Biochemist: The target is a B12-binding domain-containing protein from Candidatus Taylorbacteria.

Target sequence: MQTKRIACFGRHDGVLGDFDYDSMAMVKTLLREEGMELVELTEKDSHEHVVASREVDAFVFSGSIGSRDHQILRYLIGQNQDPSAEKRRRIAVVLGVASPREIFFHGHWVQELRKYPFTLATYIPLLAVRFVCE

Starting binder sequence: SEEFERELAALLEAFRDASPEERERLGERIRDLVARHFPTLSARRLAKVKYNLQGVVVDDDPRVTVSDIVESIEALARIAQ

Folding the sequences together gives this model.
């Protein structure tokens, strides 16, 4: 079984052990169960280092990300669209919903992301895990 | 469970066409159905599943099957212990 290195971006806001409000925690748990390695970012890691690293095979983003992580997401999407790029790396965006109001907030983002190659936006953590482990 | 999968599919289909008021009631039926089949899920996790499934339906991604949804709920029940 090939071990992949997966970089995960976004807040881990929930109380540990409470998955109701943190889809990213569920994704991380499922990735570890699949035998994947999670790439941990430190404050010393630059966005360019993470994006350029050949040791990162795929990416998972929370739907709740700050401006830095949003810039990384946009860059990776653009990289996958570049016809001269030699490698395509899968990008999953996991949308957490705690109320009906959040469904409308995320709807536009989901529709936009569907247009991009090698990119999945989903409310279902298991589907994100399958997508990046492929 | 094929029975759970069929019942869930019917509720999700009804949710797609429902008014906002009907969606509230259908959301509760979805929660109750999931609770019957996964009694170990906490009330908070059941609410999370309910809202995420409503998002799945509104999103209407043709690549997502009911079987995928069932497997995701099974995974959540396993991990949420």
């Amino acid at each position: 079984m090939q071990t992949k290195r997966i970089a995960c971006f976004g807040r881990h806001d929930g109380v540990l052990g409470d998955f109701d409000y943190d889809s990213m925690a569920m994704v991380k748990t499922l990735l570890r169960e699949e035998g994947m390695e999670l790439v941990e970012l430190t404050e010393k890691d630059s966005h360019e280092h993470v994006v350029a690293s050949r040791e990162v095979d795929a990416f998972v983003f929370s739907g709740s990300i700050g401006s830095r992580d949003h810039q990384i997401l946009r860059y990776l999407i653009g990289q996958n669209q570049d016809p001269s790029a030699e490698k395509r790396r899968r990008i999953a965006v996991v949308l957490g919903v705690a109320s009906p109001r959040e469904i409308f907030f995320h709807g536009h983002w989901v529709q936009e992301l569907r247009k991009y190659p090698f990119t999945l936006a989903t409310y279902i953590p298991l589907l994100a895990v399958r997508f990046v482990c492929e | 469970s094929e029975e759970f999968e069929r019942e869930l599919a019917a509720l999700l289909e009804a949710f797609r066409d429902a008014s906002p008021e009907e969606r509230e009631r259908l959301g509760e039926r979805i929660r109750d159905l999931v609770a019957r089949h996964f009694p170990t899920l906490s009330a908070r996790r059941l609410a999370k599943v309910k809202y995420n499934l409503q998002g799945v339906v509104v999103d209407d991604d043709p690549r997502v099957t009911v079987s995928d949804i069932v497997e995701s709920i099974e995974a959540l029940a396993r991990i949420a212990q």

All structures and outcomes here come from computation rather than experiment.

Does I79F in the binder help or hurt?

Structural biologist: It hurts predicted binding. Binder I79, in the loop after helix 4, rests against target M26, T29 and L30. With phenylalanine, the binder cannot be placed reliably, so a poor fit for the ring is only a guess.

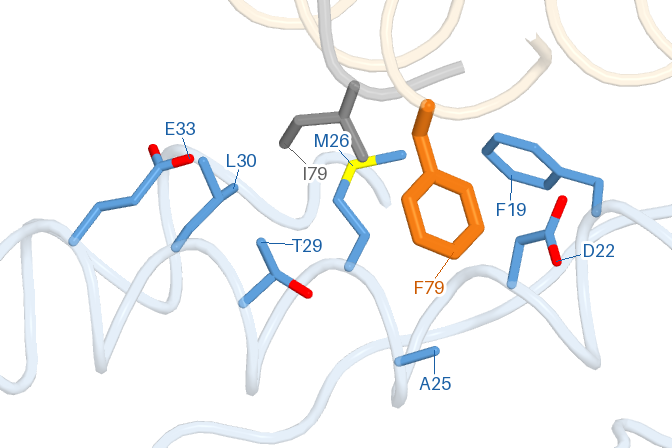
I79F near target M26, T29 and L30, with the old side chain gray, the new one orange and target residues blue. These views use one predicted model apiece and draw its polar contacts as dashes; some don't hold up in repeat predictions, and the text doesn't count them.

Biochemist: Does the candidate with A47E and G55V hold the target more tightly?

Structural biologist: Yes, in the prediction, and it becomes the parent sequence. Both edits lie in helix 3. G55 only grazes target I103 and Y123, whereas valine nestles against them and V97. Position 47 has no stable contact before or after, so added hydrophobic packing is the likelier explanation, though neither edit is tried alone.

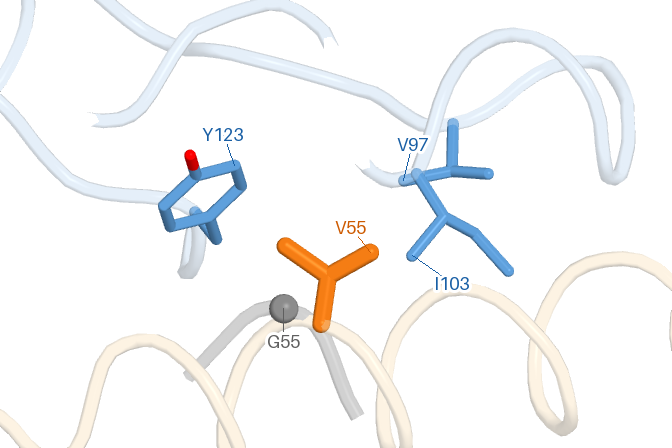
G55V with target V97, I103 and Y123.

Biochemist: Is it true that L76I would leave binding unaffected?

Structural biologist: No, binding is expected to drop. In helix 4, leucine meets target Y21 and M26, while isoleucine keeps only M26. Branching nearer the backbone may limit its reach.

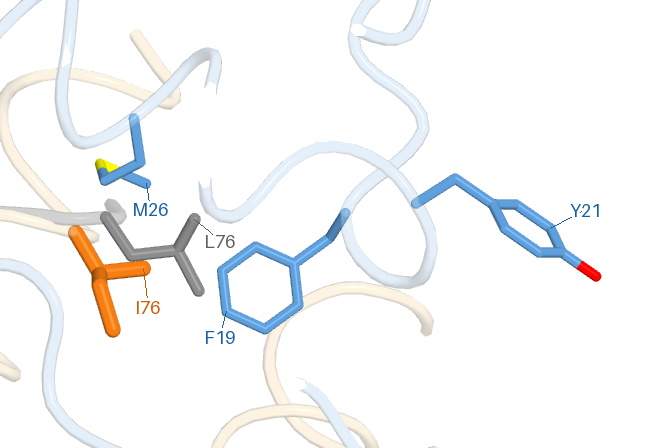
L76I with target F19, Y21 and M26.

Biochemist: Could you check whether R44N with R45W makes a stronger partner than the parent sequence?

Structural biologist: A weaker one is predicted. In helix 3, position 44 loses its faint touch on target D20, and position 45 shifts from target D20 to D22. Binder K48 moves from target Y21 to F19 and D22. Removing positive charges beside this acidic stretch may be the cost.

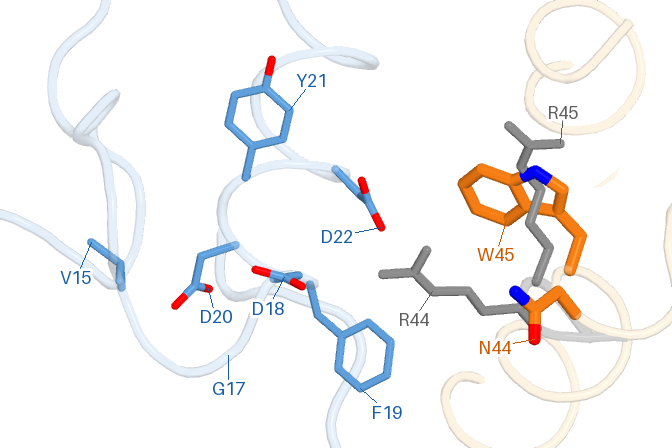
R44N and R45W with target D18, D20, Y21 and D22.

Biochemist: Does A75W help or hurt?

Structural biologist: It hurts modelled binding badly. A75, in helix 4, just brushes target M26 and L30. Tryptophan yields no trustworthy bound arrangement, perhaps because there is too little room for it.

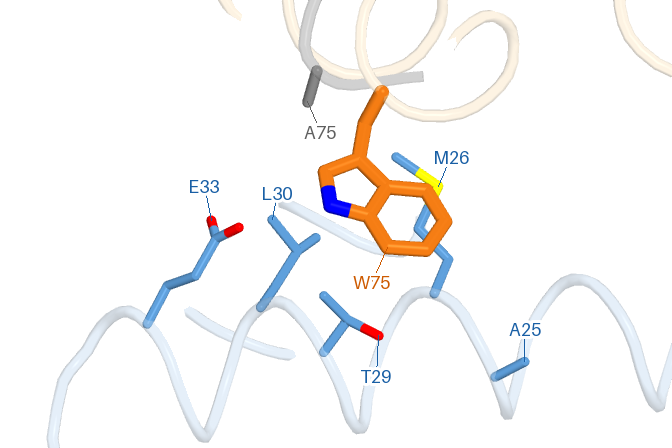
A75W with target M26, T29 and L30.

Biochemist: Do R44N and D59Y together tighten the hold?

Structural biologist: Seemingly not; the predicted grip loosens greatly. D59, in helix 3, forms a salt bridge with target R114 and leans on Y123. Tyrosine instead meets target I103, F104 and G107, with backbone hydrogen bonds involving I103 and R114. Binder D61 also loses its bridge to R114, while N44 only skims target D18. The lost charge pairing may outweigh the new packing.

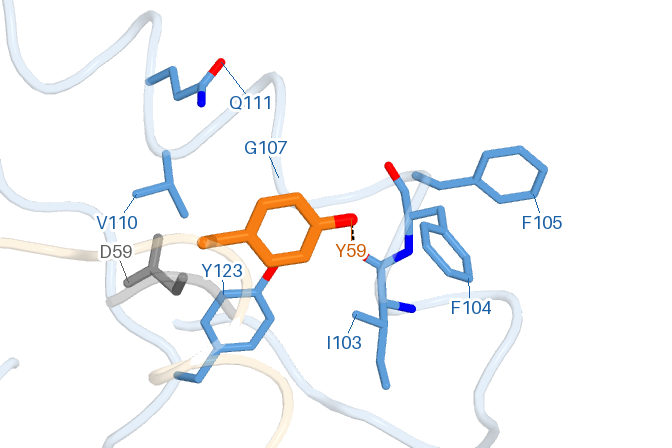
D59Y with target I103, F104, G107 and Y123.

Biochemist: Would K48Y leave binding unchanged?

Structural biologist: No, computed binding rises, and the parent sequence takes up this edit. In helix 3, lysine lies against target Y21. Tyrosine instead packs against target F19 and D22 and hydrogen-bonds to S23, while binder R44 gains a salt bridge to D22. A ring tipped with a hydroxyl seems well suited to this partly hydrophobic, partly polar patch.

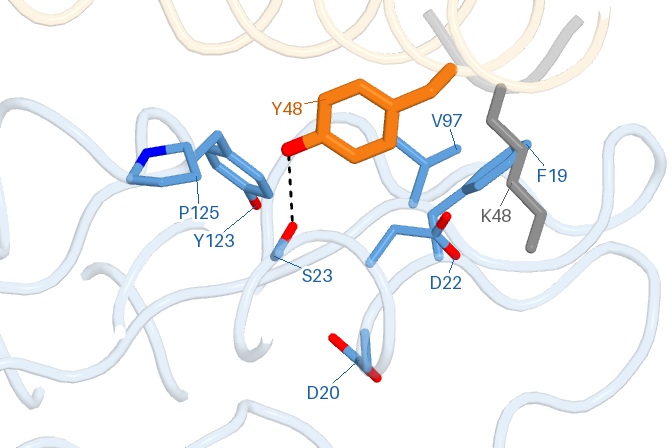
K48Y with target F19, D22 and S23.

Biochemist: Does S72A give the target a stronger partner?

Structural biologist: No, a far weaker one is predicted. Serine and alanine both sit against target L126 from helix 4, so the contacts don't explain the loss. The hydroxyl may matter in a way they miss.

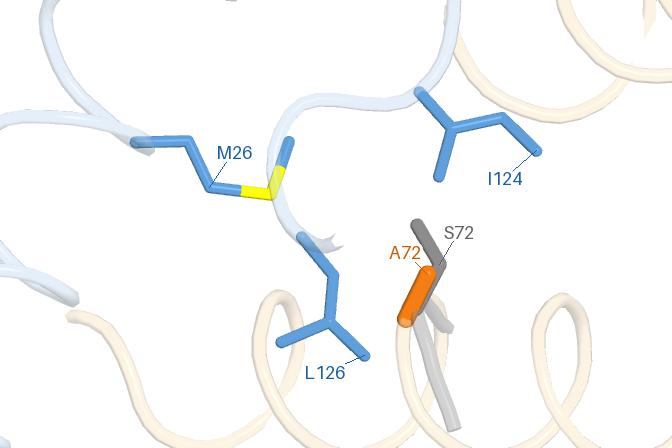
S72A with target M26, I124 and L126.

Biochemist: Does combining D59T and I79L help or hurt?

Structural biologist: It hurts predicted binding severely. Neutral T59 loses the salt bridge to target R114 and scarcely reaches Y123. Position 79 keeps target T29 but trades M26 for A25. Binder D61 and D68 also lose their packing against target R114 and L127, respectively. Either edit could be responsible.

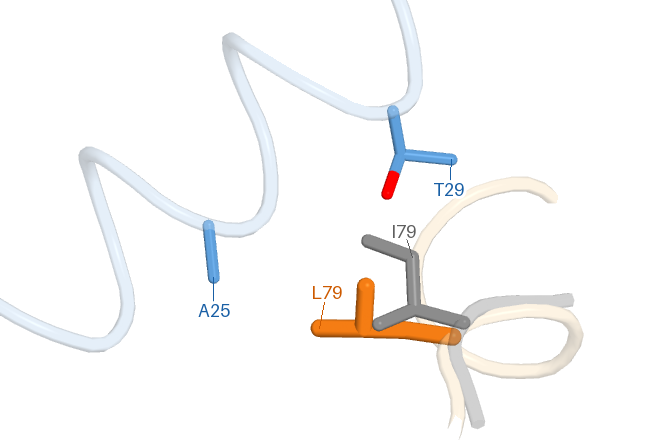
I79L with target A25 and T29, the old binder laid onto the new pose.

Biochemist: Does the candidate with Q54N and D61L hold on more tightly?

Structural biologist: Apparently not; its modelled grip is much looser. In helix 3, position 54 swaps a glancing contact with target I103 for one with P100. D61, in the following loop, forms a salt bridge with target R114, whereas leucine finds no lasting partner. That lost attraction is a plausible cause, though binder D68 also stops packing against target L127.

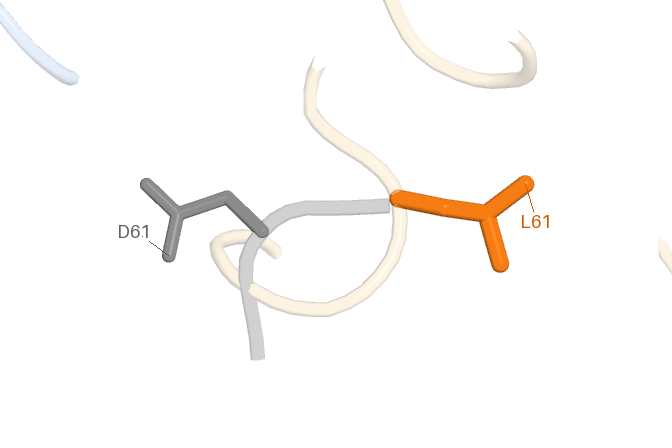
D61L, with the old binder laid onto the new pose and no target residue close enough to draw.

Biochemist: Is it true that Y51R with N52L would leave binding unaffected?

Structural biologist: Yes, predicted binding is essentially unaffected, so the parent sequence stays. In helix 3, Y51 lies against target V97 and P100, while arginine meets F19 and hydrogen-bonds to the A98 backbone. N52 hydrogen-bonds to the backbone of target Y123, while leucine packs against V97 and Y123. The gains and losses may cancel.

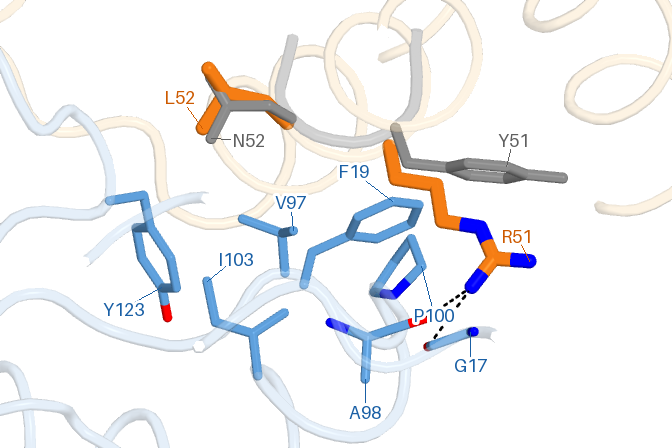
Y51R and N52L with target F19, V97, A98, P100 and Y123.

Biochemist: Could you check whether I79L alone makes a stronger partner?

Structural biologist: It makes a weaker one, by the prediction. Both side chains touch target M26 and T29, so any advantage of isoleucine's shape is an inference. The drop is smaller than with D59T included, suggesting that D59T carries its own cost.

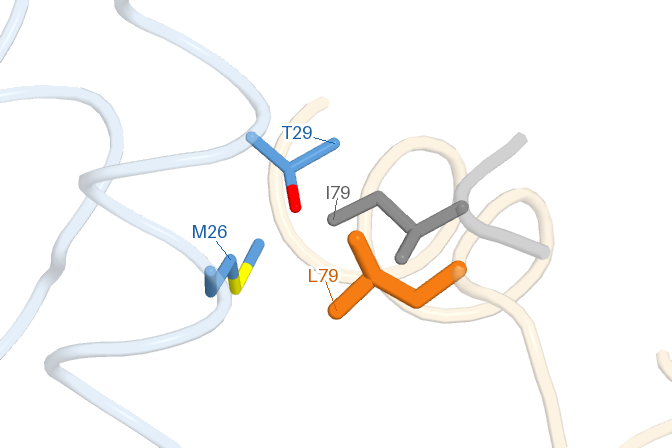
I79L with target M26 and T29.

Biochemist: Do Y48D and D68Y together help or hurt?

Structural biologist: They hurt computed binding greatly. Y48 engages target F19, D22 and S23, and D68, in helix 4, rests on target L127 and pairs with R130. The candidate has no dependable placement. Aspartate might repel target D22, and tyrosine cannot replace the charge facing R130, but their effects can't be separated.

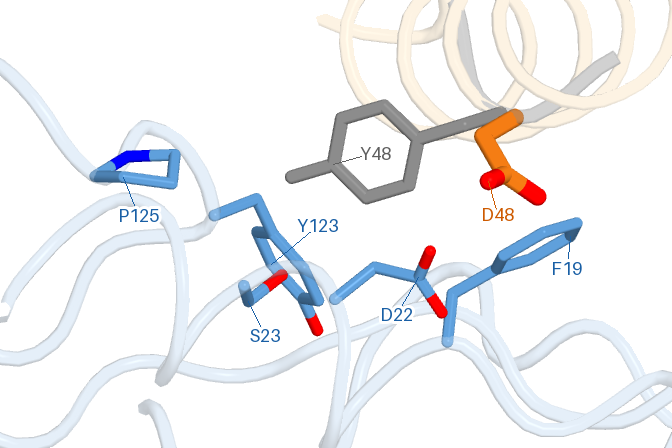
Y48D with target F19, D22 and S23, the variant laid onto the earlier design's pose.

Biochemist: Does the candidate with V55I and D61G grip the target more tightly?

Structural biologist: Seemingly not; its predicted grip slackens a great deal. Isoleucine at 55 meets the same target residues as valine: V97, I103 and Y123. Glycine at 61 gives up the salt bridge to target R114 and may make the loop more flexible, and binder D68 stops resting on target L127. D61G is the likelier cause, as both candidates that replace this aspartate fare badly, but crowding by the larger isoleucine can't be excluded.

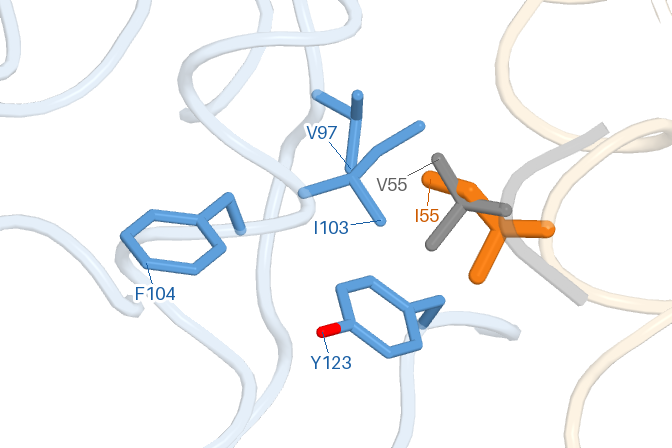
V55I with target V97, I103, F104 and Y123.

Biochemist: Would Y48L leave binding as it is?

Structural biologist: No, binding is expected to fall sharply. The binder's position on the target is uncertain, so new contacts can't be read. Leucine lacks both the ring that meets target F19 and the hydroxyl for S23, suggesting that hydrophobicity alone is insufficient here.

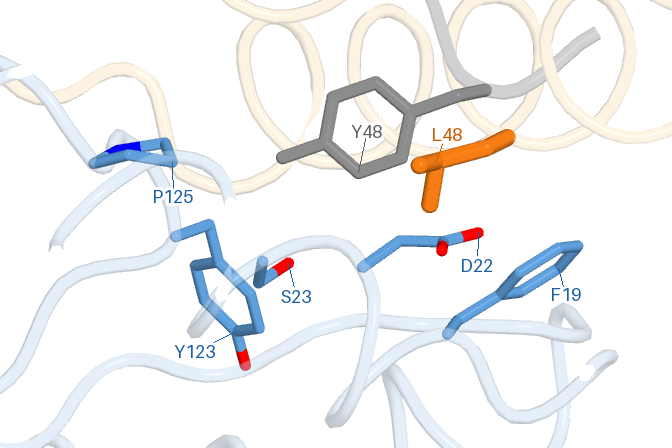
Y48L with target F19, D22 and S23.

Biochemist: Could you check whether Y48M with V56L gives the target a stronger partner?

Structural biologist: No, it is modelled as a much weaker one. Methionine keeps target F19 but loses D22 and the hydrogen bond to S23. Position 56, in helix 3, touches target I124 either way, while binder V64 shifts from I124 to L127 and binder D59 leaves target Y123. This fits a preference for tyrosine at 48, though V56L may contribute.

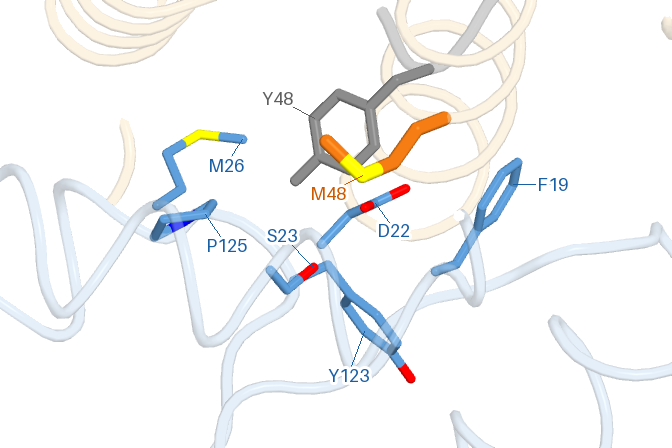
Y48M with target F19, D22, S23 and M26.

Biochemist: Does pairing I69T with I79Y help or hurt?

Structural biologist: It hurts predicted binding heavily. I69, in helix 4, lightly touches target I124, and threonine makes no consistent contact. Tyrosine at 79 keeps target T29, leaves M26, and reaches L30 and E33, hydrogen-bonding to the latter. Those additions don't rescue the candidate. Losing M26 may matter, or the polar threonine may disturb the binder's own packing.

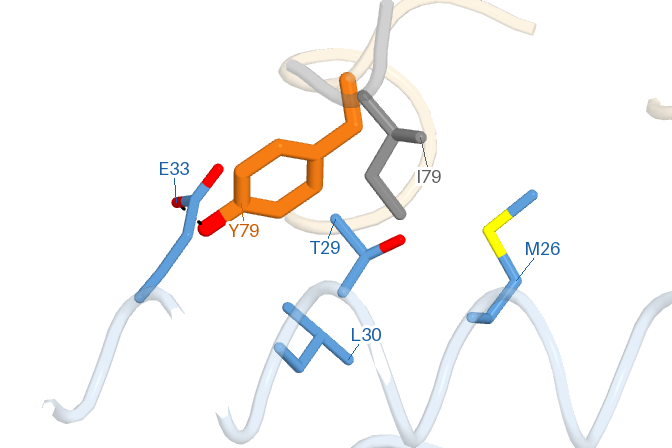
I79Y with target M26, T29, L30 and E33.

Biochemist: Does the candidate with V58L and L76Y hold on to the target more tightly?

Structural biologist: Seemingly yes, as computed, and both edits pass into the parent sequence. V58, in helix 3, has no regular partner on the target, while the longer leucine reaches target P100. Tyrosine at 76 keeps target M26 and adds P125. Binder R45 and Q54 also settle against target M26 and P100, respectively. Covering the nonpolar rings of two prolines plausibly explains the gain, though neither edit can be credited alone.

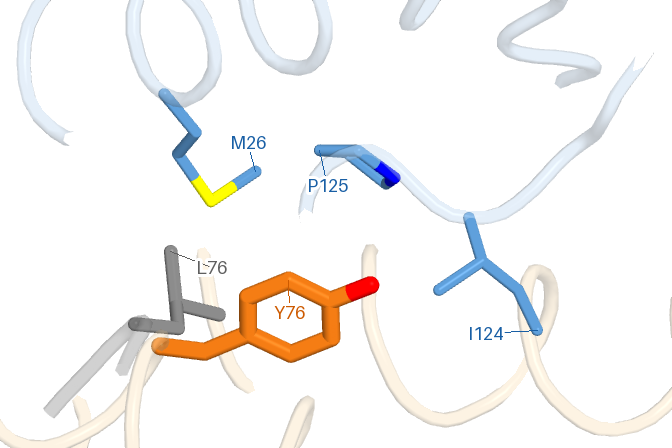
L76Y with target M26, I124 and P125.

Biochemist: Which design is best overall?

Structural biologist: That one, which carries A47E, K48Y, G55V, V58L and L76Y. It is predicted to bind far better than the starting binder, and its interface is modelled with confidence.

Final binder sequence: SEEFERELAALLEAFRDASPEERERLGERIRDLVARHFPTLSARRLEYVKYNLQVVVLDDDPRVTVSDIVESIEAYARIAQ

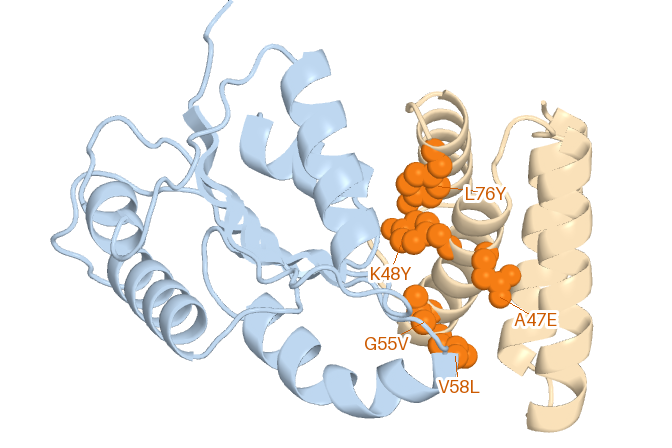
The whole final complex, with the target pale blue, the binder pale orange and the side chains that differ from the start as orange spheres.

Biochemist: What does this target want from a binder?

Structural biologist: The predictions favor close packing from binder helices 3 and 4, supported by complementary charges. The clearest preference is for tyrosine at 48, which lies against target F19, D22 and M26 and hydrogen-bonds to S23. Valine at 55 fits against target V97, I103 and Y123, while leucine at 58 and tyrosine at 76 reach target P100 and P125, although each of those three arrives with another edit.

They also favor keeping binder D59 and D61 opposite target R114. Binder D68 and E71 pair with target R130, binder R44 with target D22, and binder R78 with target E33, though none of these pairings is tested alone. Serine is preferred to alanine at 72 for reasons the contacts leave open, and isoleucine fares best of the residues tried at 79. Positions 51 and 52 tolerate at least one joint change of chemistry.

The predictions argue against removing the acids that face target R114, replacing tyrosine at 48 with an aliphatic or acidic side chain, putting isoleucine at 76, and placing bulky rings at 75 or 79. A larger side chain seems to pay where it reaches nearby target surface while the existing charge pairs stay intact.